# Designing a minibinder for a DUF45 domain-containing protein from Bacteroidales bacterium

Target sequence: MLRYYRKLTRELIERSFPLLKGKKILIGMAPLNFYAFSIWLPPFMRLMVFSTKTRRFDKPAIKGLVVHELCHQERYMRIGALKYLGFSVKYVVSRKARAAEEKSTDRLTIEKGFGWELFRLTEITHNDRKNKKTNDLYMSPGEIRSYSENLGKWNAAS

Starting minibinder: MYLASDDKKAFKFIAGIVRAYARVMLKNGGKFNEDTLKELIRELKKVASEFSDSSSAFEFELLN

This is the structural model for those sequences.
Amino acid sequence: MLRYYRKLTRELIERSFPLLKGKKILIGMAPLNFYAFSIWLPPFMRLMVFSTKTRRFDKPAIKGLVVHELCHQERYMRIGALKYLGFSVKYVVSRKARAAEEKSTDRLTIEKGFGWELFRLTEITHNDRKNKKTNDLYMSPGEIRSYSENLGKWNAAS
Amino acid sequence: MYLASDDKKAFKFIAGIVRAYARVMLKNGGKFNEDTLKELIRELKKVASEFSDSSSAFEFELLN
Repeated sequence: MLRYYRKLTRELIERSFPLLKGKKILIGMAPLNFYAFSIWLPPFMRLMVFSTKTRRFDKPAIKGLVVHELCHQERYMRIGALKYLGFSVKYVVSRKARAAEEKSTDRLTIEKGFGWELFRLTEITHNDRKNKKTNDLYMSPGEIRSYSENLGKWNAAS
Repeated sequence: MYLASDDKKAFKFIAGIVRAYARVMLKNGGKFNEDTLKELIRELKKVASEFSDSSSAFEFELLN
């Protein structure tokens, strides 16, 4: 599973995240109760950890998850280390800051042309009743589709 | 980050990672090289062992 995430992440950076080329990124797998997280350990290391619970996701949903986490990494890089450190504290302590970051990351995912994959991911996560307390941190499936269509970037590869 | 309904373990794991990174960087005078990376991965595995009986299920690999 880790090798699949590693291979997919390498391919996506090459095609869609040129700003992340050559950056030191550690890919992890963990049997924890989350789907994924991204952190930057300035100034040297970036970490992306994926949950073993995503083994059951279909390939488009996994791709949506990886792109979403890569979009976090791109956003961190654009704001720089000092602002990232301040942001990371706000993210932990403020639900409003978490929602703002996650929705901005979802918008960037769609803007990069991955709205369909993010939609597939979000259909799984928003239909899981265990997630009802966290679902409003993210764009809903309907919001993802609408935003994708408004940008002319809805690509349902059925 | 993509969270599930009980995300307390995720934040505790992240906090452990940040502490391990800070310890490794302070010990090495802020230098980051291959030896520092190997030490960090070892410390991340120690953090992981606090969160699961199956610490071998935690895996970390450099992308390149």

All structures here are modeled, and every verdict on binding is a prediction drawn from those models rather than a measurement.

## F11Y/Y21F

What does F11Y/Y21F do to the starting design?

The pair is predicted to be tolerated, without benefit, so the start remains the running best. In the binder's first helix, residue 11 shifts from the target's Y91 to V92. Residue 21, stripped of its hydroxyl, loses hydrogen bonds to the target backbone at L41 and P42, but keeps touching L41 and adds F44. Nonpolar contact may offset the lost bonds.

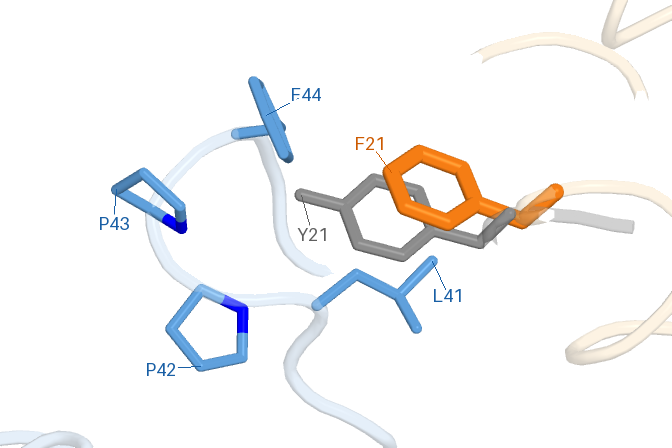
Y21F near target L41, P42 and F44, with the old side chain gray, the new one orange and target residues blue. Each close-up shows one of several predicted models, with close polar atoms joined by dashes; the text follows the consensus of the predictions, so the two can differ.

## M1F

How does M1F fare at the binder's N-terminus?

The calculation is indifferent, and M1 stays. Phenylalanine keeps methionine's contacts with target F37 and Y91 and also reaches I39. Its backbone still hydrogen-bonds to target H72 and Y138, while trading E102 for H68 and E69. Either hydrophobic side chain seems to suit this aromatic patch.

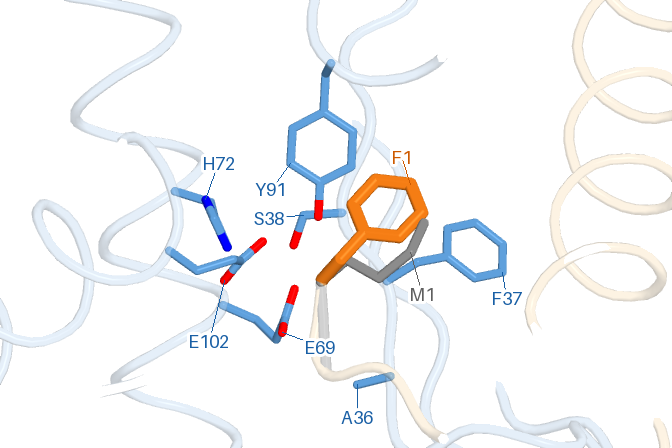
M1F beside target F37, E69, H72, Y91 and E102.

## F13I

Does F13I matter in the first helix?

It is predicted to be neutral and is not kept. F13 lies against target L32 and F37, whereas isoleucine meets F34 and F37. The binder's neighboring I14 loses touch with F37, so the hydrophobic packing is mostly rearranged.

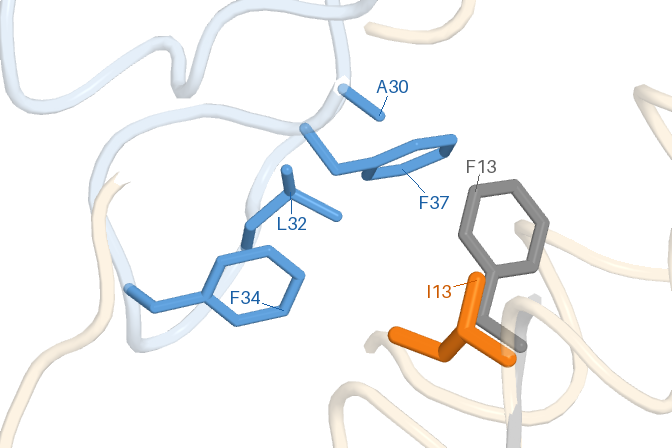
F13I with target L32, F34 and F37.

## L3V

What comes of L3V in the N-terminal loop?

The calculation finds little difference, so L3 remains. Both residues hydrogen-bond to target Y138 through their backbone, which probably explains why a shorter side chain costs nothing evident.

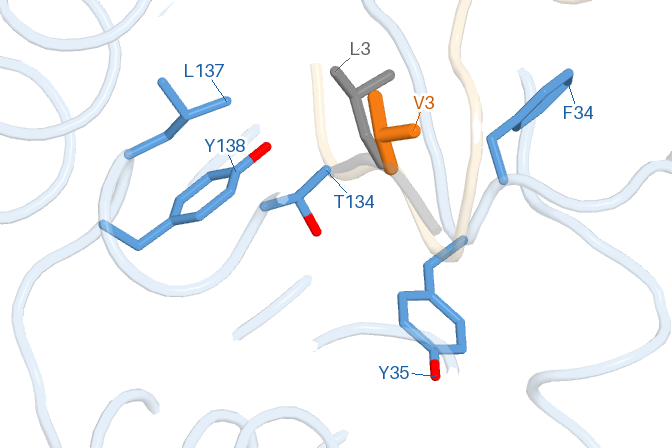
L3V near target Y35, L137 and Y138.

## F13M

And F13M, at the same helix position as before?

This variant is also predicted to be tolerated, and the running best is unchanged. Methionine keeps target L32 but lets go of F37. Taken with isoleucine, it suggests that position 13 accepts varied hydrophobic shapes and does not need a ring.

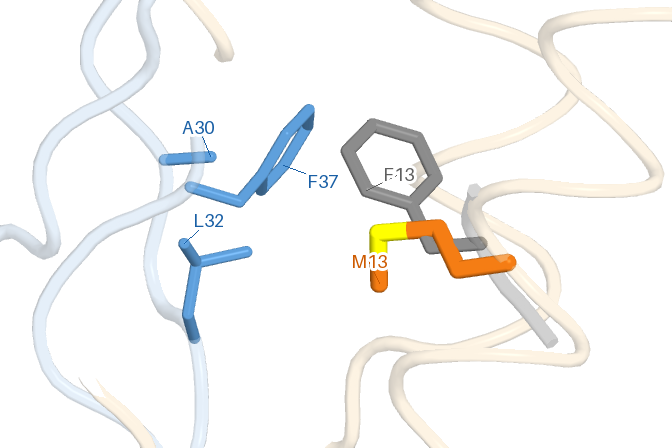
F13M with target A30, L32 and F37.

## Y21Q/F60Q

What happens with Y21Q/F60Q?

The calculation strongly disfavors it, and it is discarded. The binder's Y21 had rested on target L41 and bonded to the nearby backbone, while F60, in the binder's strand, had covered target L26, G28 and L47. The variant cannot be placed on the target with confidence, so its contacts are unknown. Polar glutamines plausibly suit these greasy surfaces poorly, but neither change can be blamed individually.

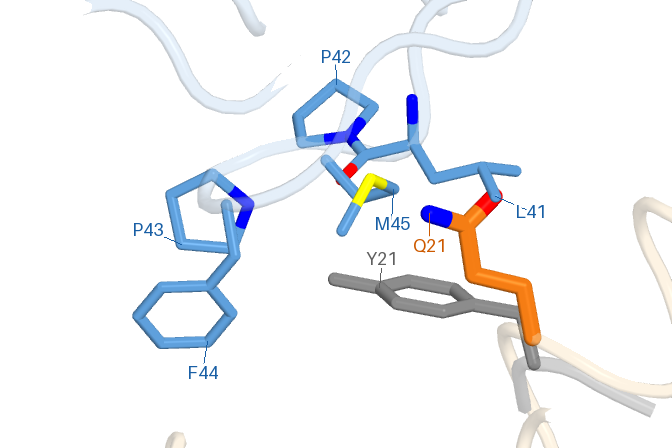
Y21Q, laid onto the earlier design's pose, near target L41, P42 and F44.

## F58P

How is F58P received, just before the binder's strand?

It is predicted to be advantageous and becomes the running best. F58 had leaned on target A30, P31 and L32, while proline only grazes M29 and A30. The binder's A4 gains contacts with target F34, Y35 and T134, though similar ones appear in neutral variants. The contacts do not explain the gain; proline may stiffen the loop leading into the strand.

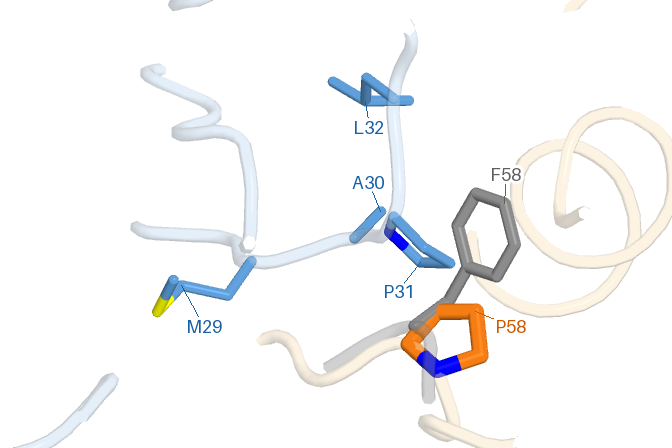
F58P alongside target M29, A30, P31 and L32.

## L63M

With P58 in place, what does L63M bring?

It is neither favored nor disfavored by the calculation, and L63 stays. Near the binder's C-terminus, leucine nestles against target R6, T9, R10, I25 and I27. Methionine trades packing against R6 and I27 for I13, and retains the backbone bonds to R6 and I25. Both nonpolar side chains appear to fit.

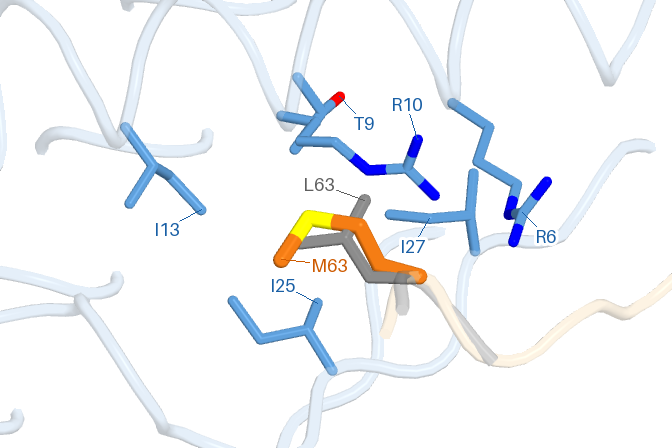
L63M among target R6, T9, R10, I13, I25 and I27.

## L62E

What is the effect of L62E in the binder's strand?

Predicted binding holds level, so the change is dropped. Glutamate preserves leucine's backbone bond to target R6, forms a salt bridge with K24 and touches L26. The cost of pulling the charges out of water may cancel what the bridge offers.

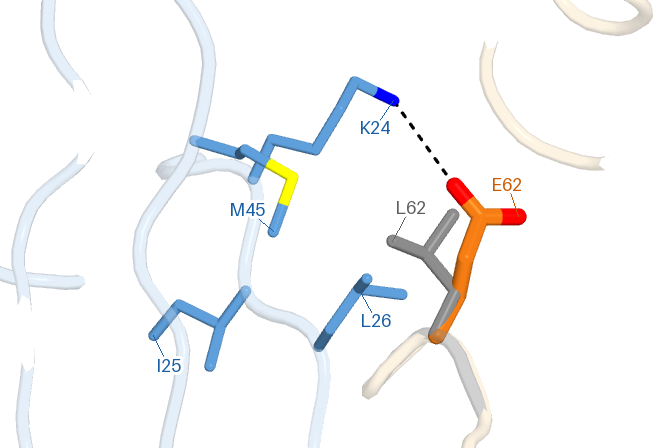
L62E near target K24, I25 and L26.

## M1V/D53M

Where does M1V/D53M leave the design?

About where it was, by the calculation, and neither change is adopted. Valine still meets target F37 and Y91, though a backbone bond to E69 disappears. In the loop before the binder's strand, D53 had only brushed target P31; methionine bonds to it backbone to backbone and lies along P31, L32 and N33. These extra contacts bring the pair no net gain.

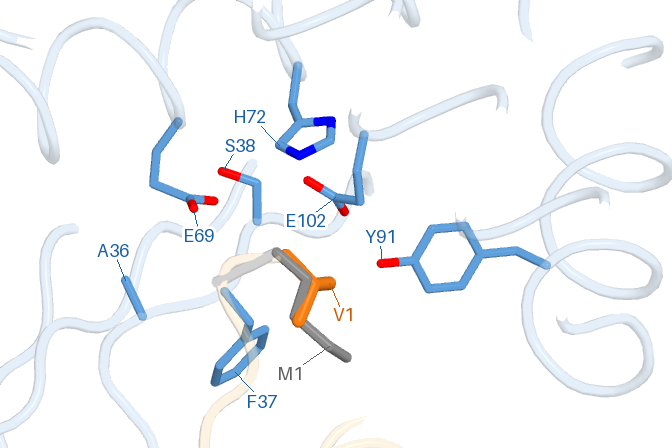
M1V beside target F37, E69, H72, Y91 and E102.

## S56E

What about S56E, in that same loop?

The calculation favors it, and it joins P58 in the running best. Serine scarcely reached target P31 and R55, whereas the longer, negatively charged glutamate forms a salt bridge with R55. That pairing is the likely source of the gain. The binder's D7 also pairs with target R98, but it did so with L63M to no advantage.

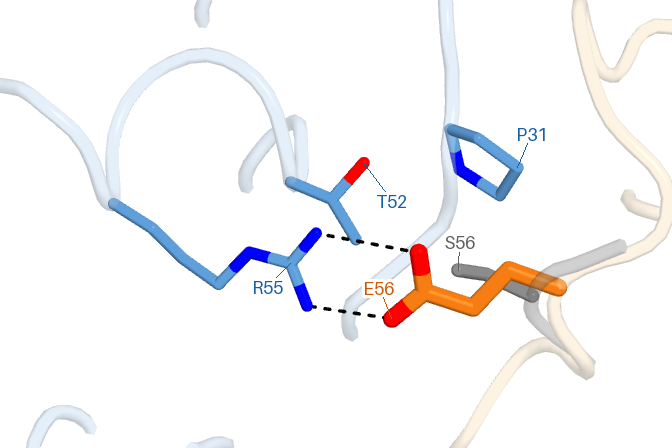
S56E with target P31, T52 and R55.

## E59L

Does E59L alter the prediction?

Hardly: it is predicted to be tolerated, and E59 is retained. In the binder's strand, both residues touch target L2 and exchange backbone hydrogen bonds with M29. Strand pairing seems to matter more here than side-chain charge.

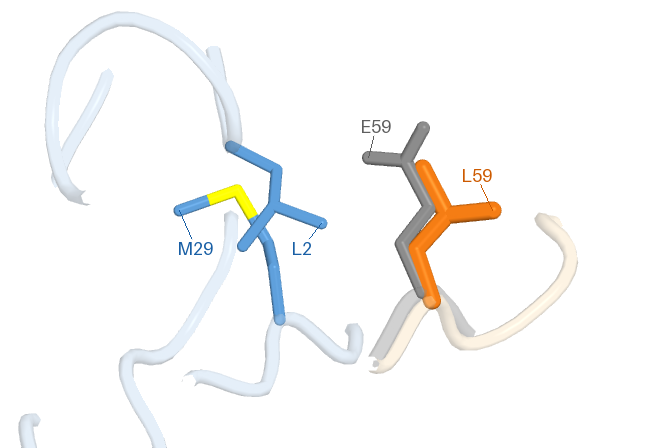
E59L next to target L2 and M29.

## D7N/L40K

How does D7N/L40K compare with the running best?

It is predicted to be severely damaging and is set aside. In the binder's first helix, neutral N7 loses the salt bridge to target R98. In the second, charged K40 withdraws from target M45, which leucine had touched. The binder's Y21 also loses its bond to the target's L41 backbone. Lost charge pairing or a disturbed helix arrangement could be responsible; the changes are not tested separately.

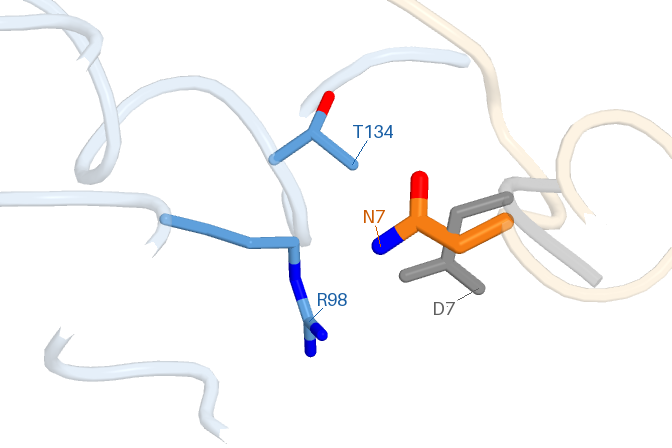
D7N near target R98 and T134.

## Y2I/N64Y

What follows from Y2I/N64Y, at opposite ends of the binder?

The calculation shows no real preference, so both original residues stay. Isoleucine keeps Y2's backbone pairing with target Y35 and A36 and its packing against Y35, L65 and H68. It loses L121, T125, Y138 and a backbone bond to E69. Meanwhile Y64 settles against target R10, where asparagine had made little contact. A gain at one end could be hiding a loss at the other.

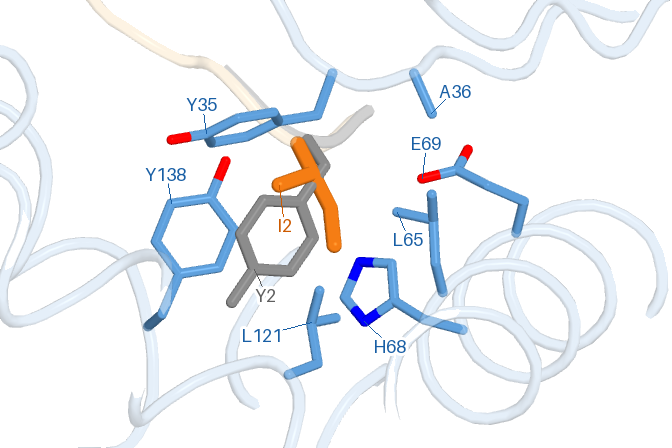
Y2I among target Y35, A36, L65, H68, L121 and Y138.

## V18R/D53V

What does the calculation make of V18R/D53V?

It favors the pair, and both changes enter the running best. The binder's V18 barely reached target I39, but arginine extends from the first helix to hydrogen-bond with target Y84 and the W40 backbone. Nearby, binder I14 and I17 gain packing against target I39.

In the current model, binder D53 bonds to the target's P31 backbone, touches N33 and pairs with target K53. Valine gives up the salt bridge, keeps the rest and adds packing against P31. The bridge from binder D7 to target R98 also vanishes, so it seems dispensable here. New hydrogen bonds and closer nonpolar packing may both help, and neither change can claim the credit alone.

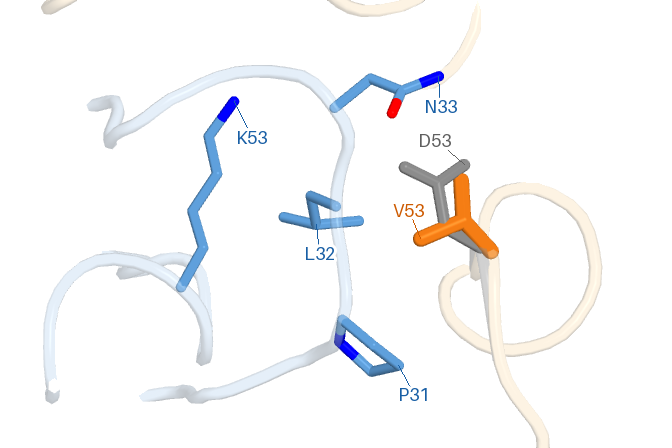
D53V with target P31, L32, N33 and K53.

## L40F/S54G

Does L40F/S54G shift the balance?

No, the pair is predicted to be tolerated and goes no further. In the binder's second helix, L40 now only skims target M45, while the larger phenylalanine reaches target L26 and L41. Glycine at loop position 54 largely gives up serine's contact with target P31. The two effects may cancel, or both may be small.

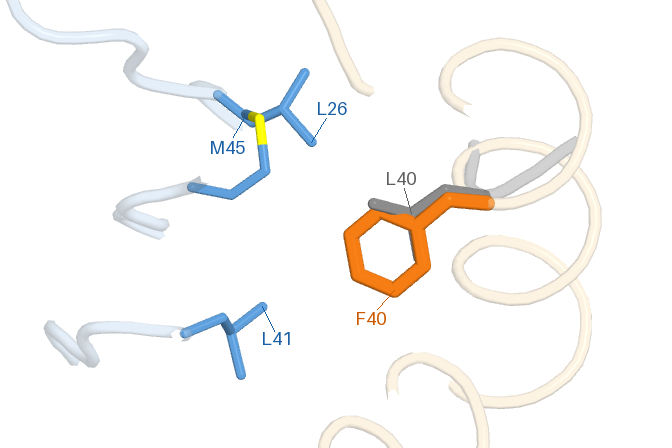
L40F near target L26, L41 and M45.

## F11W/S54I

What is the verdict on F11W/S54I?

It is heavily disfavored by the calculation and is not kept. Tryptophan meets the same target residues as F11, namely Y91, V92 and R98, and isoleucine touches P31 as serine did. Elsewhere, binder I14, P58 and L62 lose contact with target I39, A30 and L26, respectively. Added bulk may unsettle the fit, although the contacts do not reveal which change is responsible.

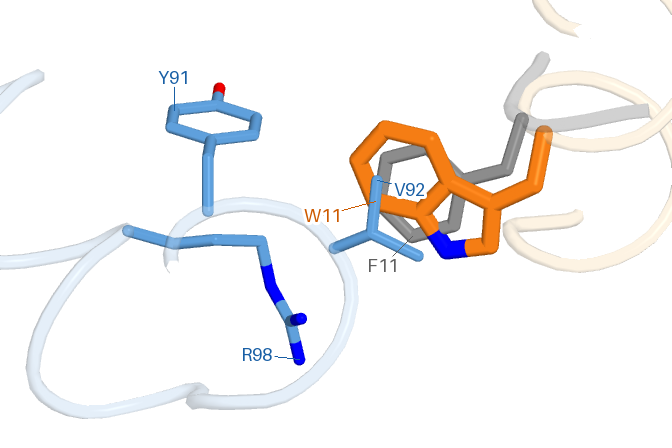
F11W against target Y91, V92 and R98.

## K9R/S54G

How does K9R/S54G turn out?

The predicted effect is negligible, and the running best stands. In the first helix, lysine and arginine carry the same charge and both only graze target N33. G54 again loosens contact with target P31, and the binder's V53 moves from P31 to L32. Neither position appears to contribute much through these side chains.

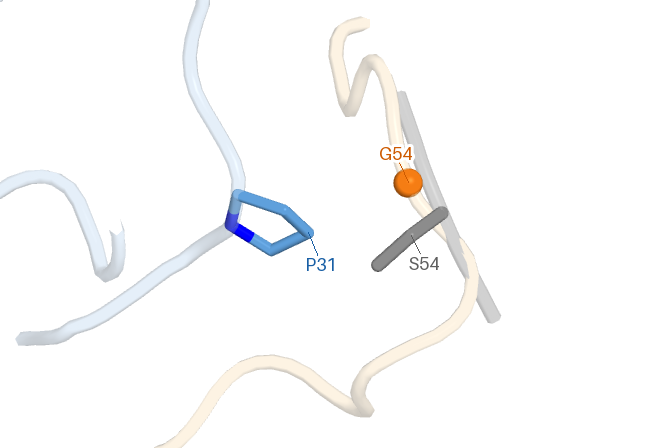
S54G beside target P31.

## F32M

What does F32M do in the loop between the binder's helices?

It is predicted to be tolerated but offers no advantage, so F32 remains. Phenylalanine spans target K24, F44 and M45, while methionine keeps only F44. That hydrophobic contact may be enough here.

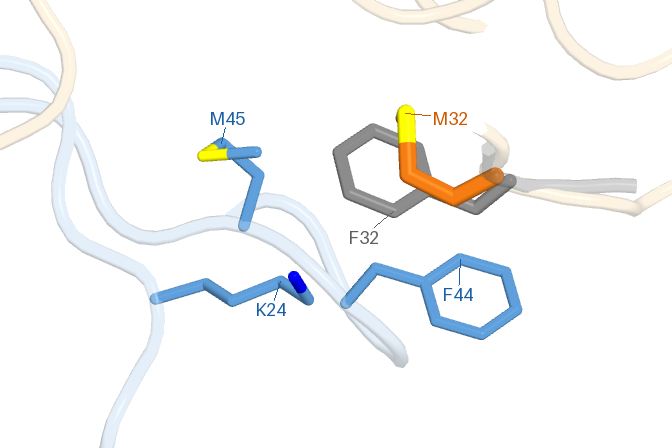
F32M with target K24, F44 and M45.

## The final design

The best design carries V18R/D53V/S56E/F58P. The calculation favors it over the start by a wide margin and models its interface with confidence.

Final sequence: MYLASDDKKAFKFIAGIRRAYARVMLKNGGKFNEDTLKELIRELKKVASEFSVSSEAPEFELLN

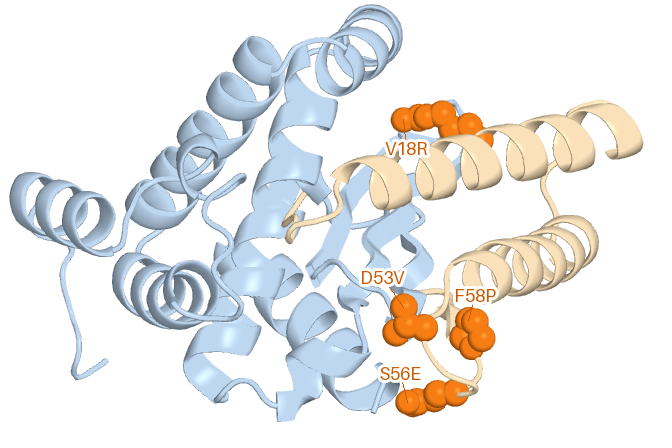
The final complex, with the target pale blue, the binder pale orange and side chains that differ from the start as orange spheres.

## What does this target want from a binder?

The predictions favor a hydrophobic helix face held between backbone anchors. At the N-terminus, binder residues 1 to 3 hydrogen-bond to target Y35, A36, H72 and Y138, with nonpolar side chains accepted at 1 and 3 and Y2 making broad contact. At the C-terminus, binder residues 59, 61 and 63 pair with the backbone of target M29, I27 and I25. Between them, F60 covers target L26 and L47, while position 63 takes leucine or methionine.

Along the first helix, binder F11, F13, I14, I17 and Y21 supply nonpolar surface for target Y91, L32, F37, I39 and L41. The calculation prefers proline at binder position 58, glutamate at 56 facing target R55, and R18 together with V53, the arginine reaching target W40 and Y84.

The predictions argue against glutamines at 21 and 60 together, N7 combined with K40, and the bulkier W11 with I54, each known only as a pair. They also suggest that an added contact or salt bridge does not guarantee a gain.